Interviewer: What surface of the papain-like protease does this minibinder cover?

Designer: A patch of strands and surrounding loops, rich in arginine. The 88-residue binder lays its opening loop and first helix across it. The structures and outcomes here are all computed, so higher and lower refer to predictions, never to measured affinity.

Interviewer: The target sequence is: MDVLSLKNGNTTIDPRLDRVPQFDERSREYPIRTLVAERAPLRSAGWACPGWLNQGREGACVGFAWSHELIAKPVQVPGVNDSFARGVYREAQQLDEWPGENYSGTSVLAGAKAIVARGYMEEYRWAFGIDDVLRTLGYFGPVVIGIKWYDSMFETAPNGLLEVSEGDFGGHAILVRGVSLRARLDGHGTTTPVVRLRNSWGRDWGIDGDCYLRVTDLEKLLNDGGEACVPVTRKTGPLRSPEADPDLLREAGEID

The starting binder is: MAGIEFDLDSAEDARDYLQFLLENYEEELEDNGGGDPEEIEARLEIIEAMLEQLDDIGDDDSEESREQFEEFMEENAEDFDELFDDDR

In silico complex, binder last:
């Protein structure tokens, strides 16, 4: 299947890539930069994410990206698994307010609303431009993004780097969980800033489920219909019962 | 095979590398299939101590800052060798 239809007239080249752009004009009143000092120096940082979710060959990337955010520091939610992520996705589909809820896809915004509705954060803010993303990563926490995902981005290089080559694409939601300002990509003493992303294609994809993008490539993707959303006032939420999801019976890593 | 690589030619390079390792070990500590928690915690303590030492080194190109960084590398060479071996 070369091109698939999604909600709101969008298309994708792969069912796993079912993020649909959604910008609410009111979001411009809620930038993250009001909560993170605009003049803070950029710094390398990362947010441990001890969960490696896998959406399989199906849609739901928005639910998985937001679920990885809940797994990651600084405020980690116990019991988040693939089933939880699919639940977030389905709730986001109800909240995205588009007709034709029988089609695949939803938006990063709708995912944020689902997380608020579940009590895992009080609000969300938006990173407008790469500097907002980098300062958020350096000082505040991980960032959920929605970007175009080109056919060149289905496999990483051996070191985990994605090369961005414009062509056929779908919309993908993914967690940005770190920035390294001085990564060496070519083995020859040239360094460049990269971001570290946790994808939802399982631990065997990329480097333990992660990939890297050059900051310059992320900037281009964000400027070309991308979105970057930041949880504010993160909470552990209600206590999650193991009986609600049998796959949540992990012996360690649960935090109560 | 930990993914991206780092130079170790300056305090900024070393800080970036150690921050990257810190986060990898923090994840491993919370991973049910990870290594021995006591060993991971010991490595985290070493990395955190190195990061504190780097905070005391000037971030300019002065001879003093370069000498401070060279001394830092010499004083921590054994710990760096141990960390590099695990990164392979």
């Amino acid at each position: 299947m070369d091109v698939l239809s999604l909600k709101n007239g969008n298309t994708t080249i792969d069912p796993r890539l079912d993020r649909v752009p959604q910008f609410d004009e009111r979001s411009r009143e809620y930038p993250i930069r009001t909560l993170v000092a605009e003049r803070a120096p950029l710094r390398s940082a990362g947010w441990a994410c001890p969960g490696w979710l896998n959406q399989g060959r199906e849609g739901a990337c928005v639910g998985f990206a937001w679920s990885h955010e809940l797994i990651a520091k600084p405020v980690q939610v116990p019991g988040v698994n693939d089933s939880f992520a699919r639940g977030v996705y389905r709730e986001a589909q109800q909240l995205d307010e588009w007709p034709g809820e029988n089609y695949s896809g939803t938006s990063v915004l709708a995912g944020a609303k689902a997380i608020v509705a579940r009590g895992y954060m009080e609000e969300y803010r938006w990173a407008f431009g790469i500097d907002d993303v980098l300062r958020t990563l350096g000082y505040f926490g991980p960032v959920v993004i929605g970007i175009k995902w080109y056919d060149s981005m289905f496999e990483t290089a051996p070191n985990g780097l994605l090369e961005v080559s414009e062509g056929d694409f779908g919309g993908h939601a993914i967690l940005v969980r770190g920035v390294s300002l001085r990564a060496r990509l070519d083995g020859h003493g040239t360094t460049t800033p990269v971001v570290r992303l946790r994808n939802s294609w399982g631990r065997d994809w990329g480097i333990d489920g992660d990939c890297y993008l050059r900051v310059t490539d992320l900037e281009k993707l964000l400027n070309d219909g991308g979105e970057a959303c930041v949880p504010v006032t993160r909470k552990t939420g209600p206590l999650r019962s193991p009986e609600a999801d049998p796959d949540l019976l992990r012996e360690a890593g649960e935090i109560d | 095979m930990a993914g991206i690589e780092f130079d170790l030619d300056s305090a900024e390079d070393a800080r970036d590398y150690l921050q990257f390792l810190l986060e990898n070990y923090e994840e491993e500590l919370e991973d049910n299939g990870g290594g021995d928690p006591e060993e991971i915690e010991a490595r985290l303590e070493i990395i955190e101590a190195m990061l504190e030492q780097l905070d005391d080194i000037g971030d300019d190109d002065s001879e003093e800052s370069r000498e401070q960084f060279e001394e830092f590398m010499e004083e921590n060479a054994e710990d760096f060798d141990e960390l590099f071996d695990d990164d392979r």

Each mutant is made from the incumbent, the best design so far, and compared with it. What happens with F20L and E23D, both in the first helix?

Designer: The pair is predicted to weaken binding greatly. Binder F20 lightly brushes target S180, R196 and Y212, while E23 rests against target G46 and hydrogen-bonds to its backbone. The mutant has no reliable pose. Both side chains become smaller, so lost reach is plausible, but neither change can be singled out.

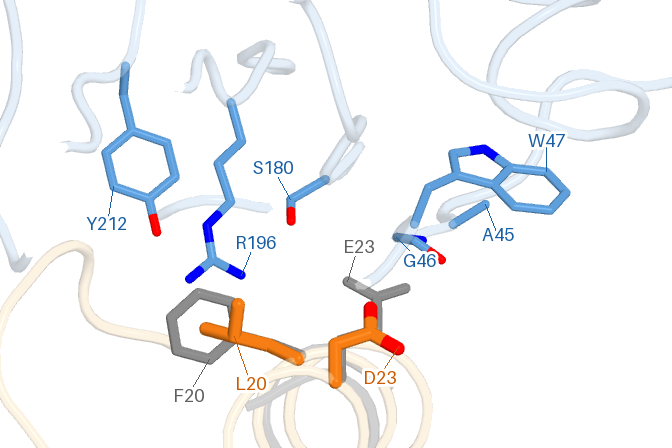
Binder changes E23D and F20L near target G46, S180, R196 and Y212, with old side chains gray, new ones orange and target residues blue. The close-ups each come from a single predicted structure, whose polar contacts are dashed; some don't hold up in repeat predictions, and the text doesn't count them.

Interviewer: How about D16N in the same helix?

Designer: It ranks far lower. Binder D16 lies against target R182 and hydrogen-bonds to S44 and the backbone of L181 and R182. With asparagine, no placement is trustworthy. The shape is similar, but the charge disappears and an accepting oxygen becomes a donating NH2. I infer that this site favors a carboxylate.

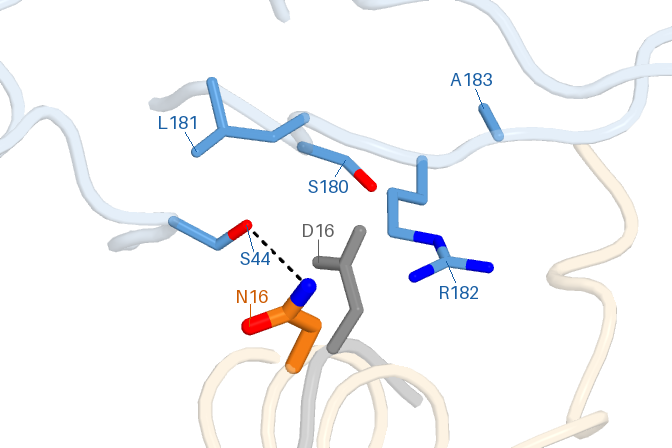
Binder change D16N beside target S44, S180, L181 and R182.

Interviewer: And N24E with E30F?

Designer: Predicted affinity is lower. At binder position 24, a hydrogen bond to target R196 becomes a salt bridge. F30 still sits against target P50, but its ring cannot make the hydrogen bond E30 makes to Q76. Elsewhere some contacts form and others vanish, including binder D31 against target W52. The new bridge is not enough, though either change could be responsible.

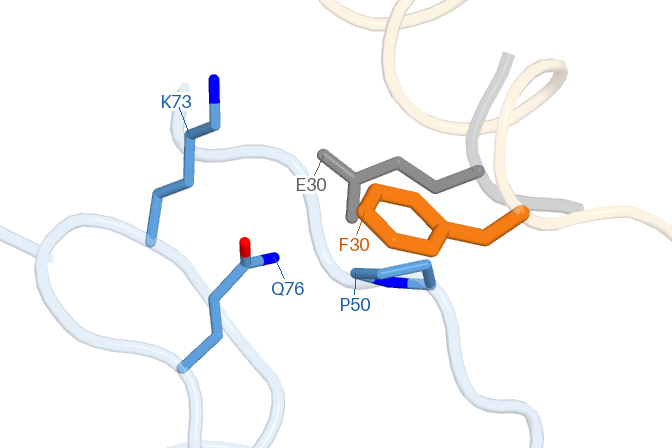
Binder change E30F near target P50, K73 and Q76.

Interviewer: What does E27D do?

Designer: It is predicted to strengthen binding, and the mutant becomes the incumbent. Binder D27 keeps the glutamate's salt bridges to target R177 and R198 and its hydrogen bond to the C49 backbone. It gives up packing on A48 and C49 and lies near the like-charged target D210, while binder F6 gains contact with target R182. The shorter acid may hold the same bonds with less flexibility to lose, but the contacts alone don't explain the gain.

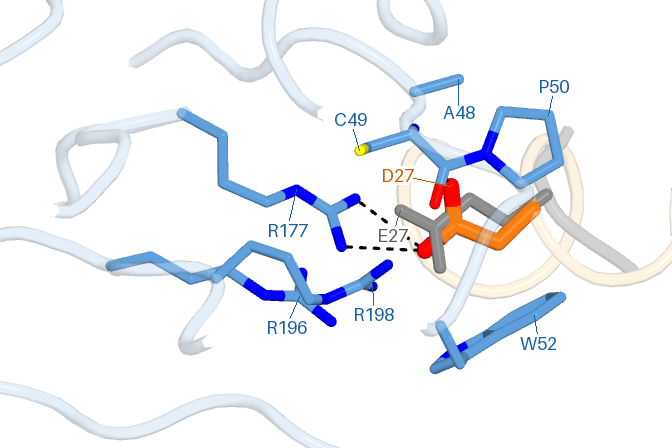
Binder change E27D among target C49, R177 and R198.

Interviewer: What about G3L in the opening loop, with D13A in the helix?

Designer: The predicted effect is strongly negative. Binder G3 only grazes target N159 and I207, whereas D13 forms a salt bridge with R182. The mutant cannot be placed with confidence. Alanine cannot make that bridge, and leucine restricts a flexible backbone, so either could matter.

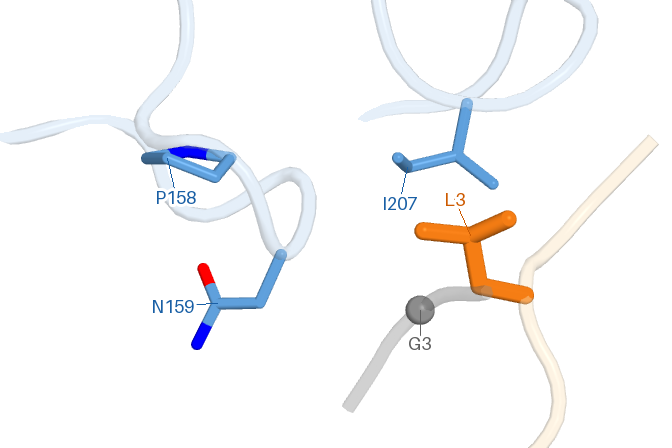
Binder change G3L, laid onto the earlier design's pose, near target P158, N159 and I207.

Interviewer: Suppose D13A comes with E5Q instead?

Designer: This mutant also ranks far lower, again without a dependable pose. Binder E5 engages target R184 through a backbone hydrogen bond and a salt bridge, so the pair removes two acids that face arginines. D13A is common to both mutants, which casts suspicion on it, but it never appears alone.

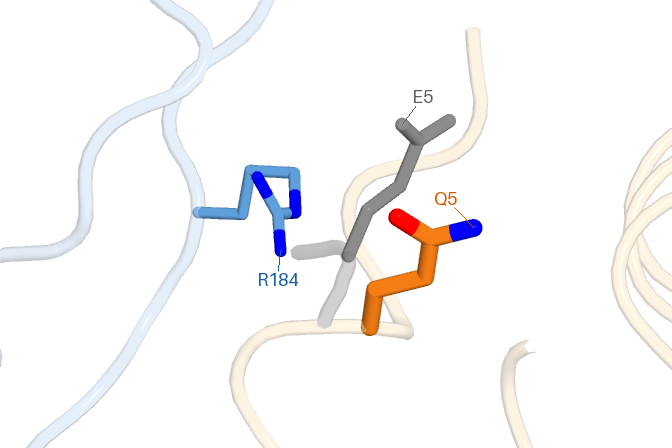
Binder change E5Q beside target R184.

Interviewer: What is the result of D7A, in the opening loop?

Designer: Predicted affinity is much lower. Binder D7 forms a salt bridge with target R184, leans on H188 and hydrogen-bonds to the G189 backbone. Alanine only skims nearby residues. Binder D9 picks up a bridge to R184, but E5 loses its own, and F6 comes off target R182 and A183. A polar side chain here seems to hold the surrounding loop in place.

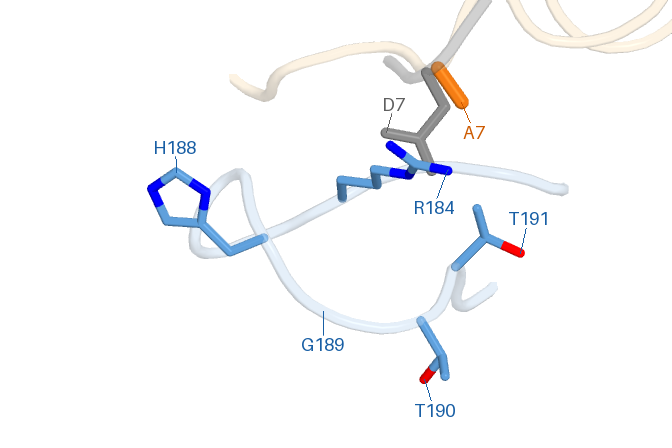
Binder change D7A near target R184, H188 and G189.

Interviewer: How does G3Y with Q19V fare?

Designer: It is predicted to weaken binding sharply. Binder Y3 scarcely reaches target N159, and V19 rests on target A45 as the glutamine does, so the local contacts explain little. Farther away, binder D7 loses target H188 and G189, and F6 loses R182. The opening loop may be disturbed, but I can't say by which change.

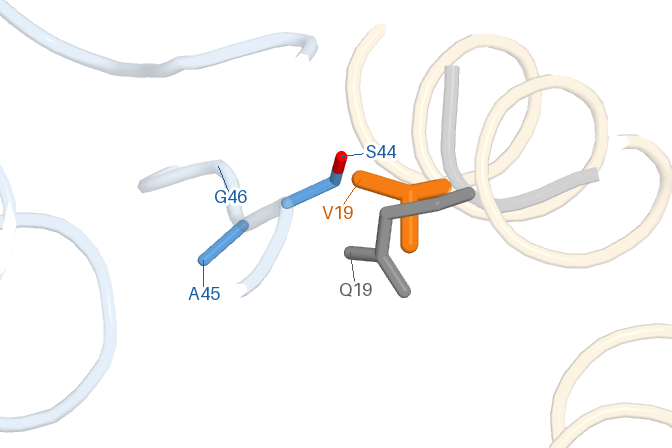
Binder change Q19V beside target S44, A45 and G46.

Interviewer: And E12A with E30Q?

Designer: The predicted effect is positive, and both changes pass into the new incumbent. Binder A12 still touches target R182, without the glutamate's salt bridge. Q30 keeps both the packing on target P50 and the hydrogen bond to Q76. Neither charge appears essential. Removing two acids might ease repulsion within a very acidic binder, but the contacts show no clear cause, and the credit belongs to the pair.

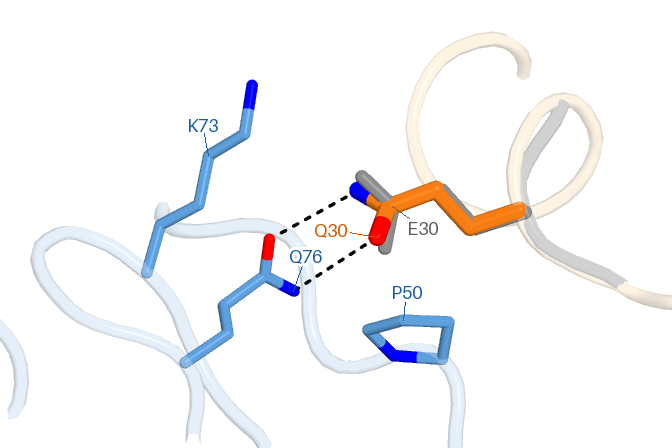
Binder change E30Q near target P50, K73 and Q76.

Interviewer: What happens with D7Y and D13W?

Designer: The mutant ranks far lower, and the binder takes a different pose. The salt bridges from binder D7 to target R184 and from D13 to R182 are gone. Y7 instead lies on target R182 with a backbone hydrogen bond to S180, while W13 meets target R43 and hydrogen-bonds to Y139. Large aromatics probably suit the original arrangement poorly.

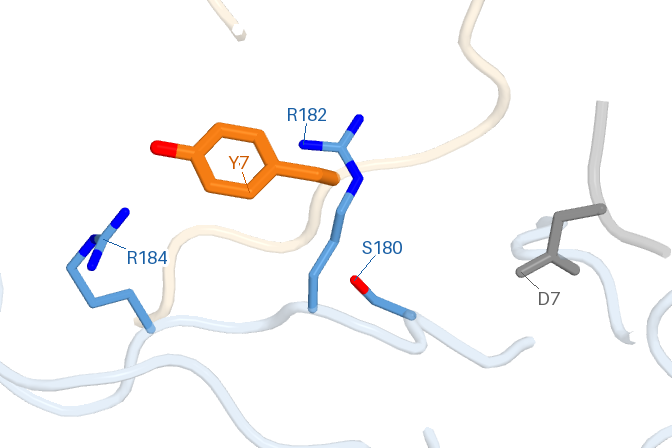
Binder change D7Y, with the old binder laid onto the new pose, near target S180, R182 and R184.

Interviewer: What about Q19I and E23M in the helix?

Designer: Predicted affinity is higher, so this mutant becomes the incumbent. Binder I19 covers target S44 as well as A45. M23 gives up a hydrogen bond to the target G46 backbone and a salt bridge to R196, and lies against G46, R177 and R196. Binder D16 also gains a hydrogen bond to target S180, and F20 gains contact with V179. Arginine has a hydrocarbon stem, so nonpolar side chains plausibly seat well here, though the two contributions can't be separated.

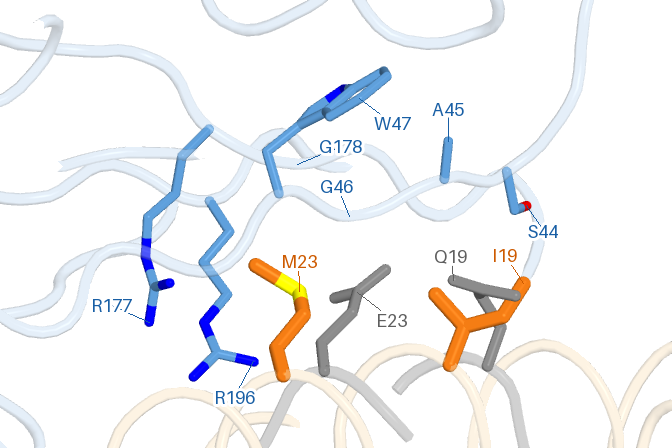
Binder changes E23M and Q19I near target S44, A45, G46, R177 and R196.

Interviewer: How does M1Q with E28D compare?

Designer: It ranks about level, and the incumbent stays. Binder position 1 makes only glancing contact around target I207 with either residue. D28 loses the salt bridge E28 makes to target R203 and sits near the like-charged D208. That bridge seems to contribute little.

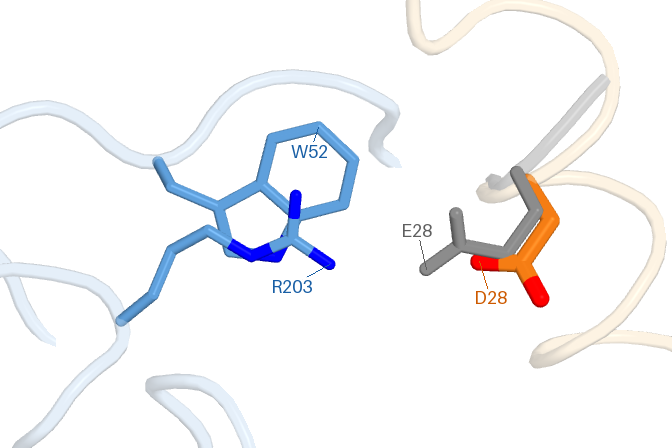
Binder change E28D near target W52 and R203.

Interviewer: And G33E, in the loop after the helix?

Designer: The predicted effect is neutral, so it is not carried forward. Neither residue holds a lasting contact with the target. Binder E28 again loses its bridge to target R203, with no evident cost.

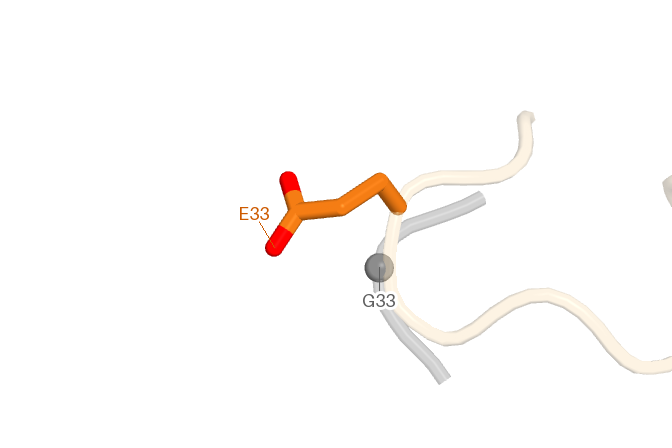
Binder change G33E, with no target residue close enough to draw.

Interviewer: What do A2Y and D7N do?

Designer: Predicted affinity is essentially unchanged, and the incumbent stands. Binder position 2 stays on the fringe, near target I207. N7 replaces the salt bridge to target R184 with a hydrogen bond and keeps the bond to the G189 backbone, although binder D9 loses target H188 and F6 loses R182. Set beside D7A, this suggests hydrogen bonding matters more than charge at position 7, unless Y2 is masking a loss.

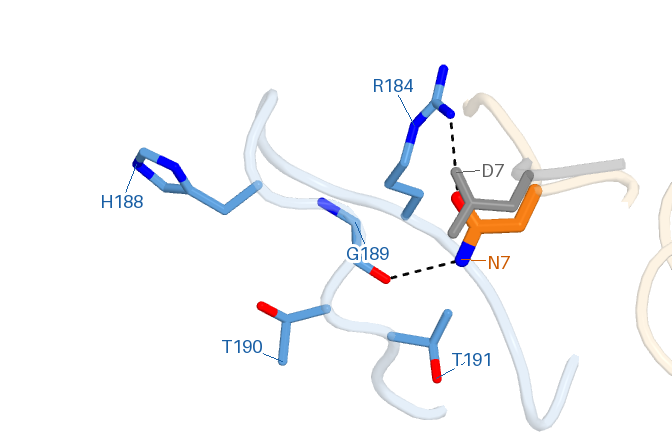
Binder change D7N near target R184, H188 and G189.

Interviewer: Which design comes out best overall?

Designer: The one carrying E12A, Q19I, E23M, E27D and E30Q. It ranks far higher than the start, and its predicted interface is confident. Its sequence is: MAGIEFDLDSAADARDYLIFLLMNYEDELQDNGGGDPEEIEARLEIIEAMLEQLDDIGDDDSEESREQFEEFMEENAEDFDELFDDDR

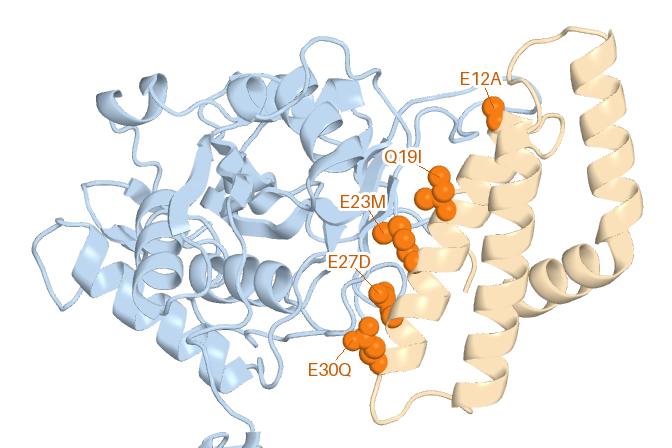
The whole final complex, with the target pale blue, the binder pale orange and side chains that differ from the start as orange spheres.

Interviewer: So what does this target want from a binder?

Designer: The predictions favor small polar anchors around a nonpolar center. The clearest, from single changes, are aspartate at binder position 16 against target S44, L181 and R182, aspartate at 27 between R177 and R198, and aspartate or probably asparagine at 7 against R184 and G189. In the center, they favor I19 and M23 together, beside F20, covering target S44 to G46 and the R177 and R196 side chains. Binder Q30 suits target P50 and Q76, and position 12 needs no charge.

Avoid neutralizing binder D16 or trimming D7 to alanine. On the weaker evidence of paired changes, keep G3, E5 and D13, and avoid aromatics at 7, 13 and 30 or shrinking 20 and 23 together. Positions 1, 2, 28 and 33 look tolerant. Despite all the arginines, the predictions reward well-placed acids over simply having more of them.